Target, a pyridoxamine 5'-phosphate oxidase family protein from Sphingobacteriaceae: METTHLEGIQQLRGLINRGDVAMLCTIHEDHIRSRPMATSDIDEEGNIWFFTDEHSHTTQQLNKNHRITLSYSDHLNGIYLCLNGSASVVKDKNKMEKLFNAVAYEFFPKGLDDPKIALLKVEPKHAEYWDSRDNTMVNFIGILGSSLTEHLQAHISHKEIDL

Starting design, a 90-residue helical minibinder: MLTKKEKNKAYIDELLELLEHFQPNDEDSTFILIVYIVKLLENIEDDNSDDAKEIKKLLRELLKQIRDGKVDEKMLKRVKRQLKEYKKQI

The site on the target combines a strand surface (Gly19 to Val21 and Ser34 to Ala38), a helix bearing Ala102, Val103, Tyr105, Glu106 and Phe107, and the loop residues Leu76, Asn77 and Pro109.

At the start, the binder engages it mainly through helix 2. Binder Asp28, Phe31 and Val35 lie against the strands, while Ile34 and Val38 meet the target helix. From binder helix 3, Leu63 rests against target Glu106 and Arg67 forms a salt bridge with it. Binder Leu2 and Ala10 touch target Leu76. All structures and outcomes here are computed, and none has been confirmed by experiment.

## Design 1: Ile34Lys + Val38Lys

Two hydrophobic residues on binder helix 2 become lysines. Ile34 sits against target Glu106 and Phe107, and Val38 against target Ala102 and Val103.

The predicted effect is strongly negative, and the starting design stays. The binder can no longer be placed reliably, so the lysines' contacts are unknown. Burying charge against a largely nonpolar patch is the likely cost, though the two swaps cannot be judged separately.

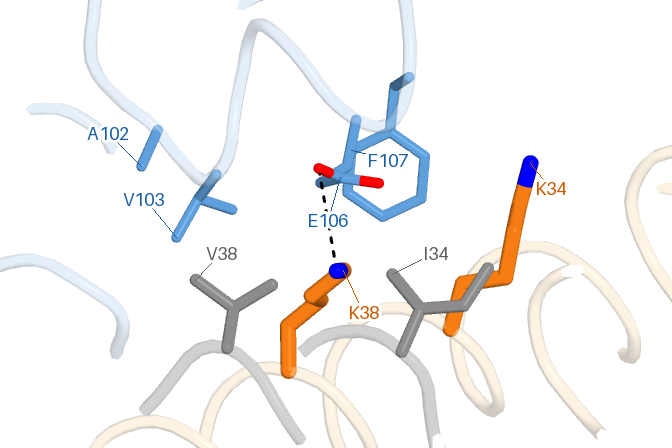
Ile34Lys + Val38Lys, with old side chains in gray, new ones in orange, and target Ala102, Val103, Glu106 and Phe107 in blue. Here and below, any dashes link polar atoms that lie close in one sampled model; the text follows the consensus of the predictions, so the two can differ.

## Design 2: Ile66Phe

Binder Ile66, on helix 3, has no lasting contact with the target and is replaced by a larger, aromatic residue.

This design is predicted to bind better and becomes the best design so far. Phe66 does not engage the target either, so contacts do not explain the gain. The ring may improve packing within the binder, near Leu63 and Arg67.

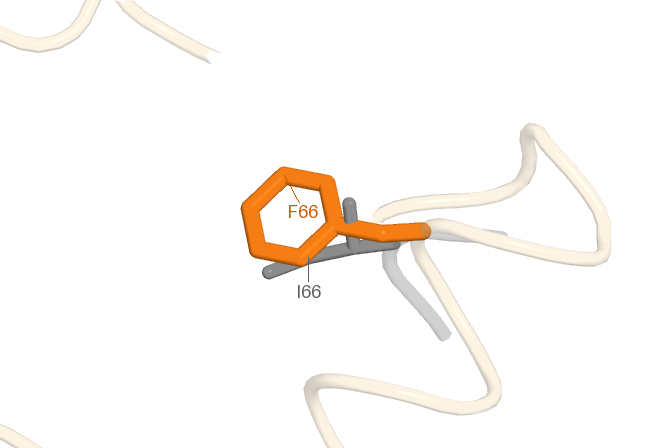
Ile66Phe, with no target residue close enough to be drawn.

## Design 3: Ala10Glu

On binder helix 1, Ala10 touches target Leu76. The swap adds length and a negative charge.

It is predicted to be neutral, and alanine stays. Glu10 still touches Leu76, perhaps through the nonpolar part of its side chain while the charge remains in water.

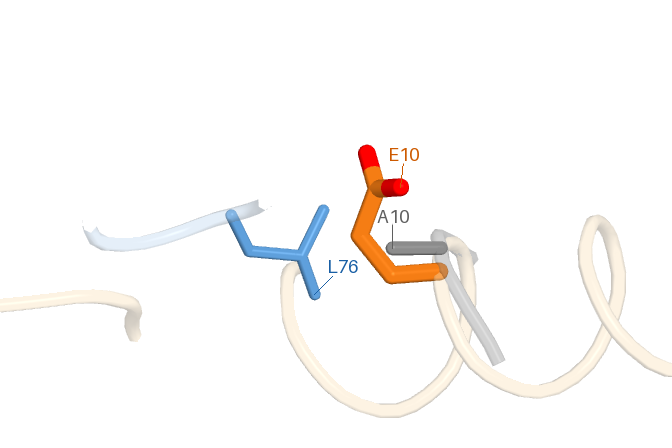
Ala10Glu beside target Leu76.

## Design 4: Glu42Arg + Leu63Val

Binder Glu42, on helix 2, only grazes target Ala102, and its charge is reversed. Leu63, which rests against target Glu106, is shortened to valine.

The pair is computed to be highly unfavorable and is dropped. No dependable arrangement of the complex emerges. Valine may leave a gap beside Glu106, or arginine may be repelled by nearby target Arg18, but this design cannot tell those possibilities apart.

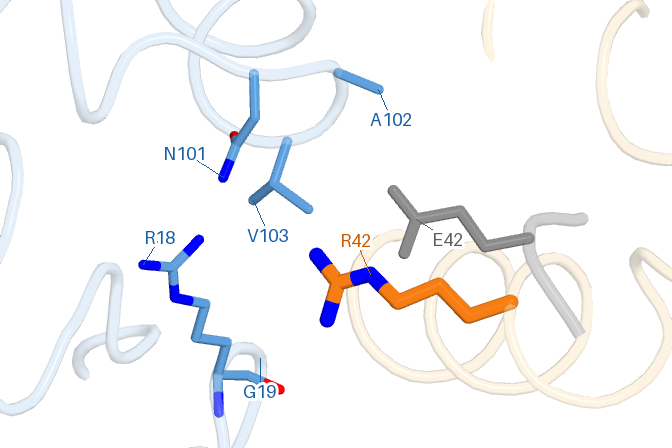
Glu42Arg with target Arg18, Gly19, Asn101, Ala102 and Val103.

## Design 5: Phe31Tyr

Binder Phe31 spans the strands and helix of the site, touching target Pro36, Met37, Ala38 and Phe107. Tyrosine adds a hydroxyl to the ring.

The predicted effect is positive, and Tyr31 joins Phe66 in the best design so far. The ring still lies against Pro36, Met37 and Phe107, and the residue now forms a hydrogen bond to the backbone of Ala38. Target Val21 also changes partners, losing binder Val35 and gaining Ile32 and Tyr36. The benefit probably comes from adding a well-placed polar bond while preserving the aromatic packing.

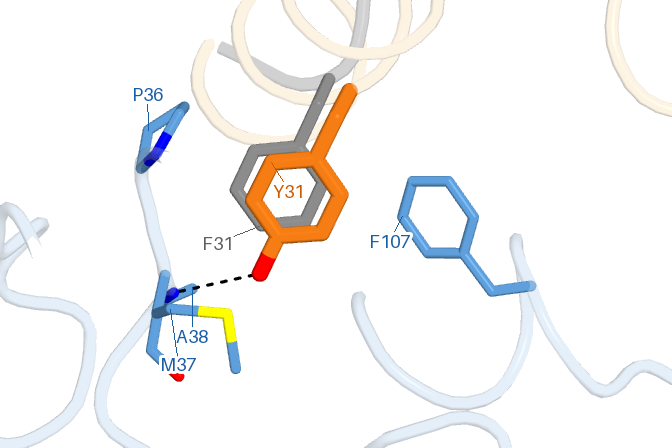
Phe31Tyr among target Pro36, Met37, Ala38 and Phe107.

## Design 6: Ile34Val

Binder Ile34, lying against target Glu106 and Phe107, is trimmed by one carbon.

Predicted binding is essentially unchanged, so isoleucine is retained. Val34 reaches both target residues, which suggests that a slightly smaller nonpolar side chain is enough here.

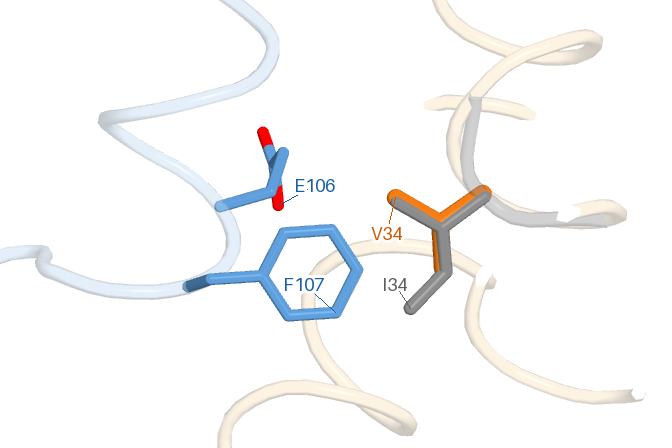
Ile34Val next to target Glu106 and Phe107.

## Design 7: Val79Ala

This swap shrinks Val79, a residue on binder helix 4 that does not consistently touch the target.

The computed effect is neutral, and the swap is not kept. Ala79 also stays out of the interface, and the modelled fold seems to tolerate the lost bulk.

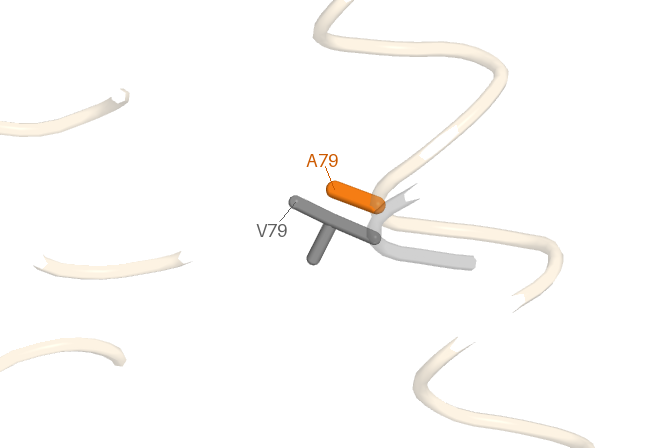
Val79Ala, with no target residue near enough to show.

## Design 8: Leu63Ile

Binder Leu63, against target Glu106, becomes its isomer, which branches closer to the backbone.

The design is predicted to bind far worse, and leucine stays. Ile63 still touches Glu106, but binder Arg67, a helical turn away, loses its contact with target Tyr105. Since size and hydrophobicity hardly change, shape is the likely cause. Valine branches in the same way, which could have contributed to the result of design 4.

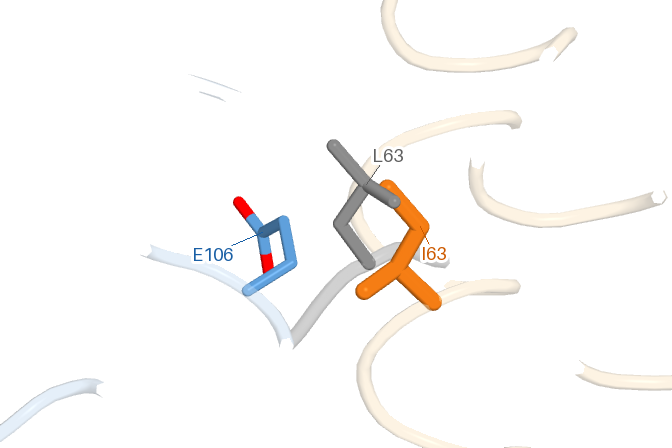
Leu63Ile beside target Glu106.

## Design 9: Leu15Ala + Ile32Leu

Binder Leu15, on helix 1, makes no regular contact with the target. Ile32, on helix 2, lies against target Val21 and Pro36.

Together the swaps are predicted to be beneficial, and both enter the best design so far. Leu32 keeps the same partners, Ala15 remains off the interface, and binder Arg67 gains packing against target Glu106. Leucine may fit the strand surface better, or the smaller residue at 15 may let the helices settle differently. Neither swap can be credited alone.

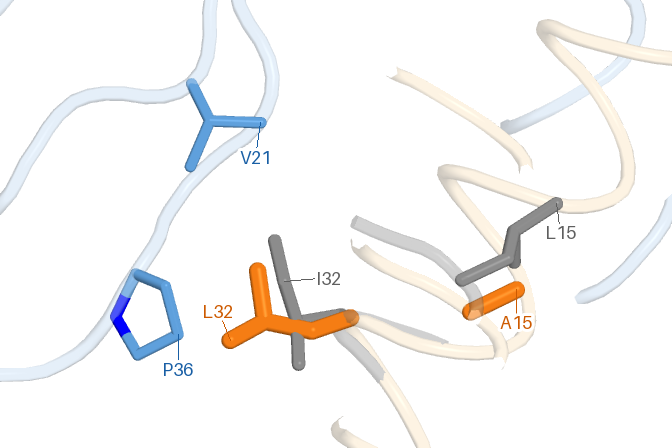
Leu15Ala + Ile32Leu, with target Val21 and Pro36.

## Design 10: Leu18Gln + Ser29Asn

Binder Leu18 on helix 1 and Ser29 on helix 2 both take amide side chains. Neither has a persistent partner on the target.

The pair is computed to make little difference and is set aside. The new residues find no partner either. Elsewhere, binder Glu42 settles against target Ala102 while Leu32 loses target Val21, changes that may be minor or may offset each other.

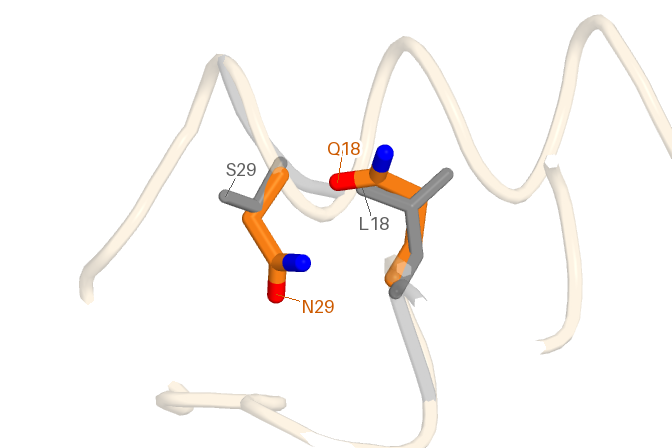
Leu18Gln + Ser29Asn, with no target residue within drawing range.

## Design 11: Asp51Asn

The swap removes a negative charge from binder helix 3, where Asp51 lies outside the interface.

It is predicted to be neutral and is not carried forward. Asn51 is likewise clear of the target, so this charge probably matters little to the complex.

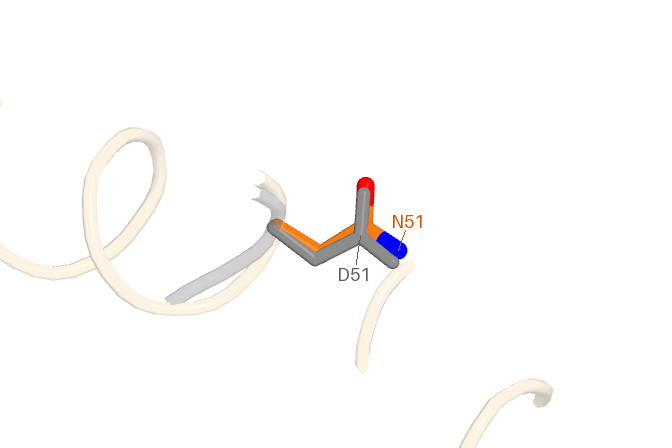
Asp51Asn, with no target residue close enough to appear.

## Design 12: Met1Ser + Asp28Ser

Binder Met1 just brushes target Asn77, and Asp28 on helix 2 leans on target Pro36. Both become serine.

The design is predicted to bind about as well as the best design so far, which stays unchanged. Each serine keeps the contact of the residue it replaces, suggesting that neither methionine's bulk nor aspartate's charge is needed.

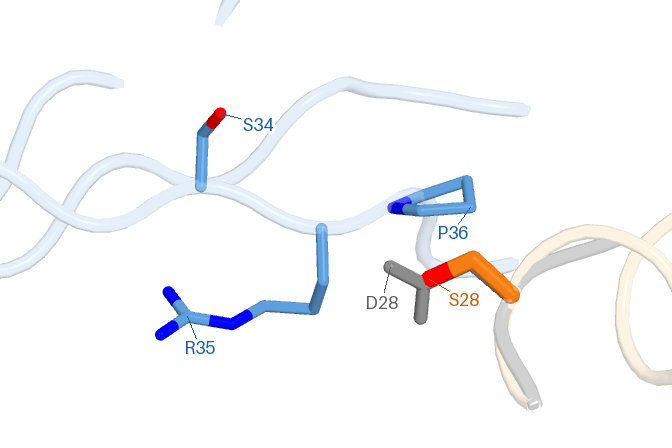
Asp28Ser near target Ser34, Arg35 and Pro36.

## Design 13: Asp46Lys

Asp46 sits in a binder loop without a stable target contact, and lysine reverses its charge.

The predicted effect is negligible, so aspartate remains. Lys46 picks up no interaction with the target and presumably faces solvent.

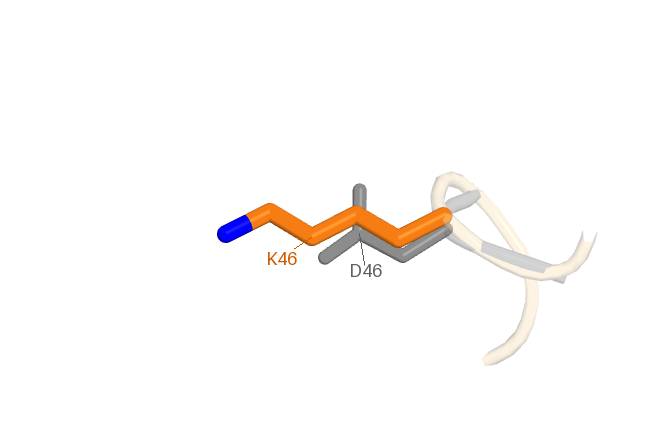
Asp46Lys, with no target residue near enough to be drawn.

## Design 14: Lys39Arg + Leu63Phe

Binder Lys39, on helix 2, forms a hydrogen bond to the backbone of target Gly19, and Leu63 rests against target Glu106. Both side chains grow.

The combination is predicted to be strongly deleterious and is discarded. Arg39 keeps the hydrogen bond and also presses against Gly19, Phe63 still touches Glu106, and binder Ala10 gains contact with target Leu76. However, binder Arg67 loses its packing against target Tyr105 and Glu106. The resemblance to design 8 suggests that a different shape at 63 displaces Arg67, although a contribution from Arg39 cannot be excluded.

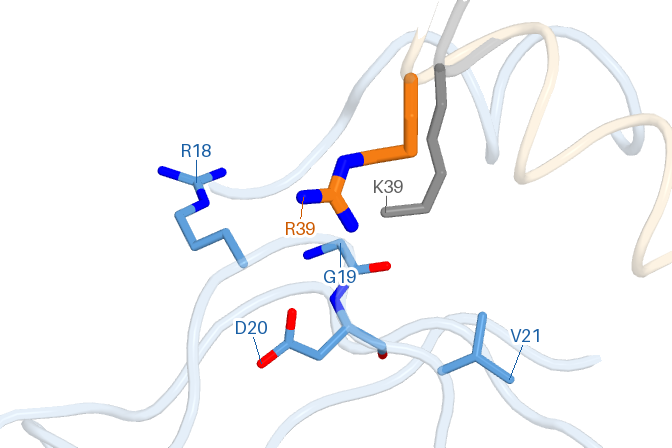
Lys39Arg with target Arg18, Gly19, Asp20 and Val21.

## Design 15: Ile34Thr

Binder Ile34, in contact with target Glu106 and Phe107, becomes smaller and polar.

The swap is computed to be unfavorable, and isoleucine is kept. Thr34 touches the same residues, while binder Leu32 loses target Val21, a loss also seen in the neutral design 10. Threonine is about the size of the tolerated valine, so the likely cost is a partly buried hydroxyl beside Phe107.

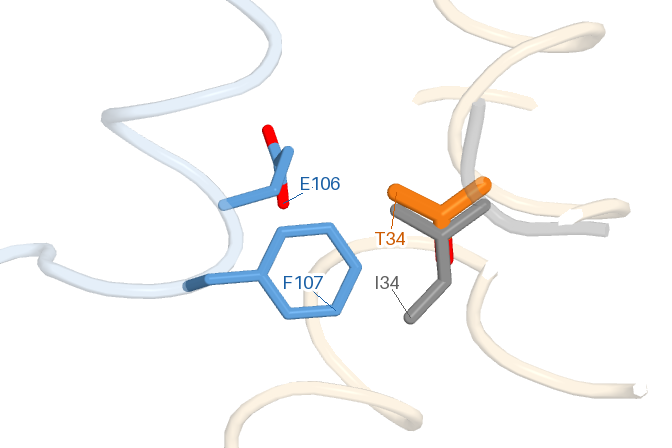
Ile34Thr against target Glu106 and Phe107.

## The best design

The best design overall is design 9, which carries Leu15Ala + Phe31Tyr + Ile32Leu + Ile66Phe. It is predicted to bind far better than the start, and its interface is modelled with confidence.

Its sequence: MLTKKEKNKAYIDEALELLEHFQPNDEDSTYLLIVYIVKLLENIEDDNSDDAKEIKKLLRELLKQFRDGKVDEKMLKRVKRQLKEYKKQI

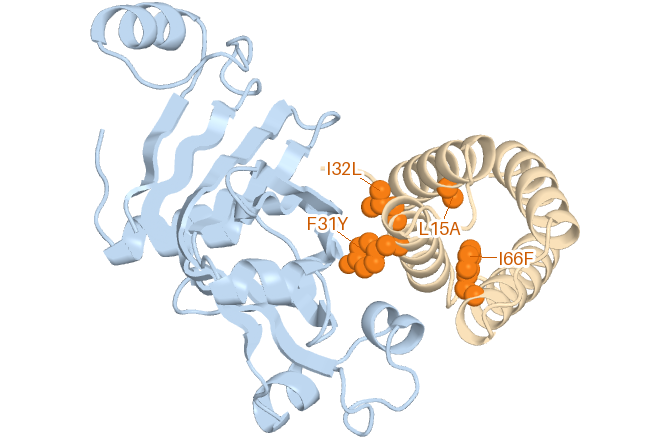
The whole final complex, with the target in pale blue, the binder in pale orange and side chains that differ from the start as orange spheres.

## What this target wants

The predictions favor a mostly nonpolar face on binder helix 2, laid across the target's strands and helix. Position 31 does better with tyrosine than phenylalanine, covering target Pro36, Met37 and Phe107 while bonding to the backbone of Ala38. Position 34 calls for a nonpolar side chain, either isoleucine or valine. Around them, binder Leu32 and Tyr36 cover target Val21, Val35 meets target Ala38, Val38 meets target Ala102 and Val103, and Lys39 bonds to the backbone of target Gly19, though no single swap tests these positions.

On binder helix 3, the predictions favor leucine at 63, alongside an Arg67 that forms a salt bridge with target Glu106 and lies against Tyr105, Glu106 and Pro109. Phenylalanine at 66 helps without a direct contact. The swaps tried at binder positions 1, 10, 18, 28, 29, 46, 51 and 79 leave predicted binding about the same.

The predictions argue against polar or charged side chains where binder positions 34 and 38 meet the target helix, and against replacing Leu63, where even isoleucine carries a large computed cost.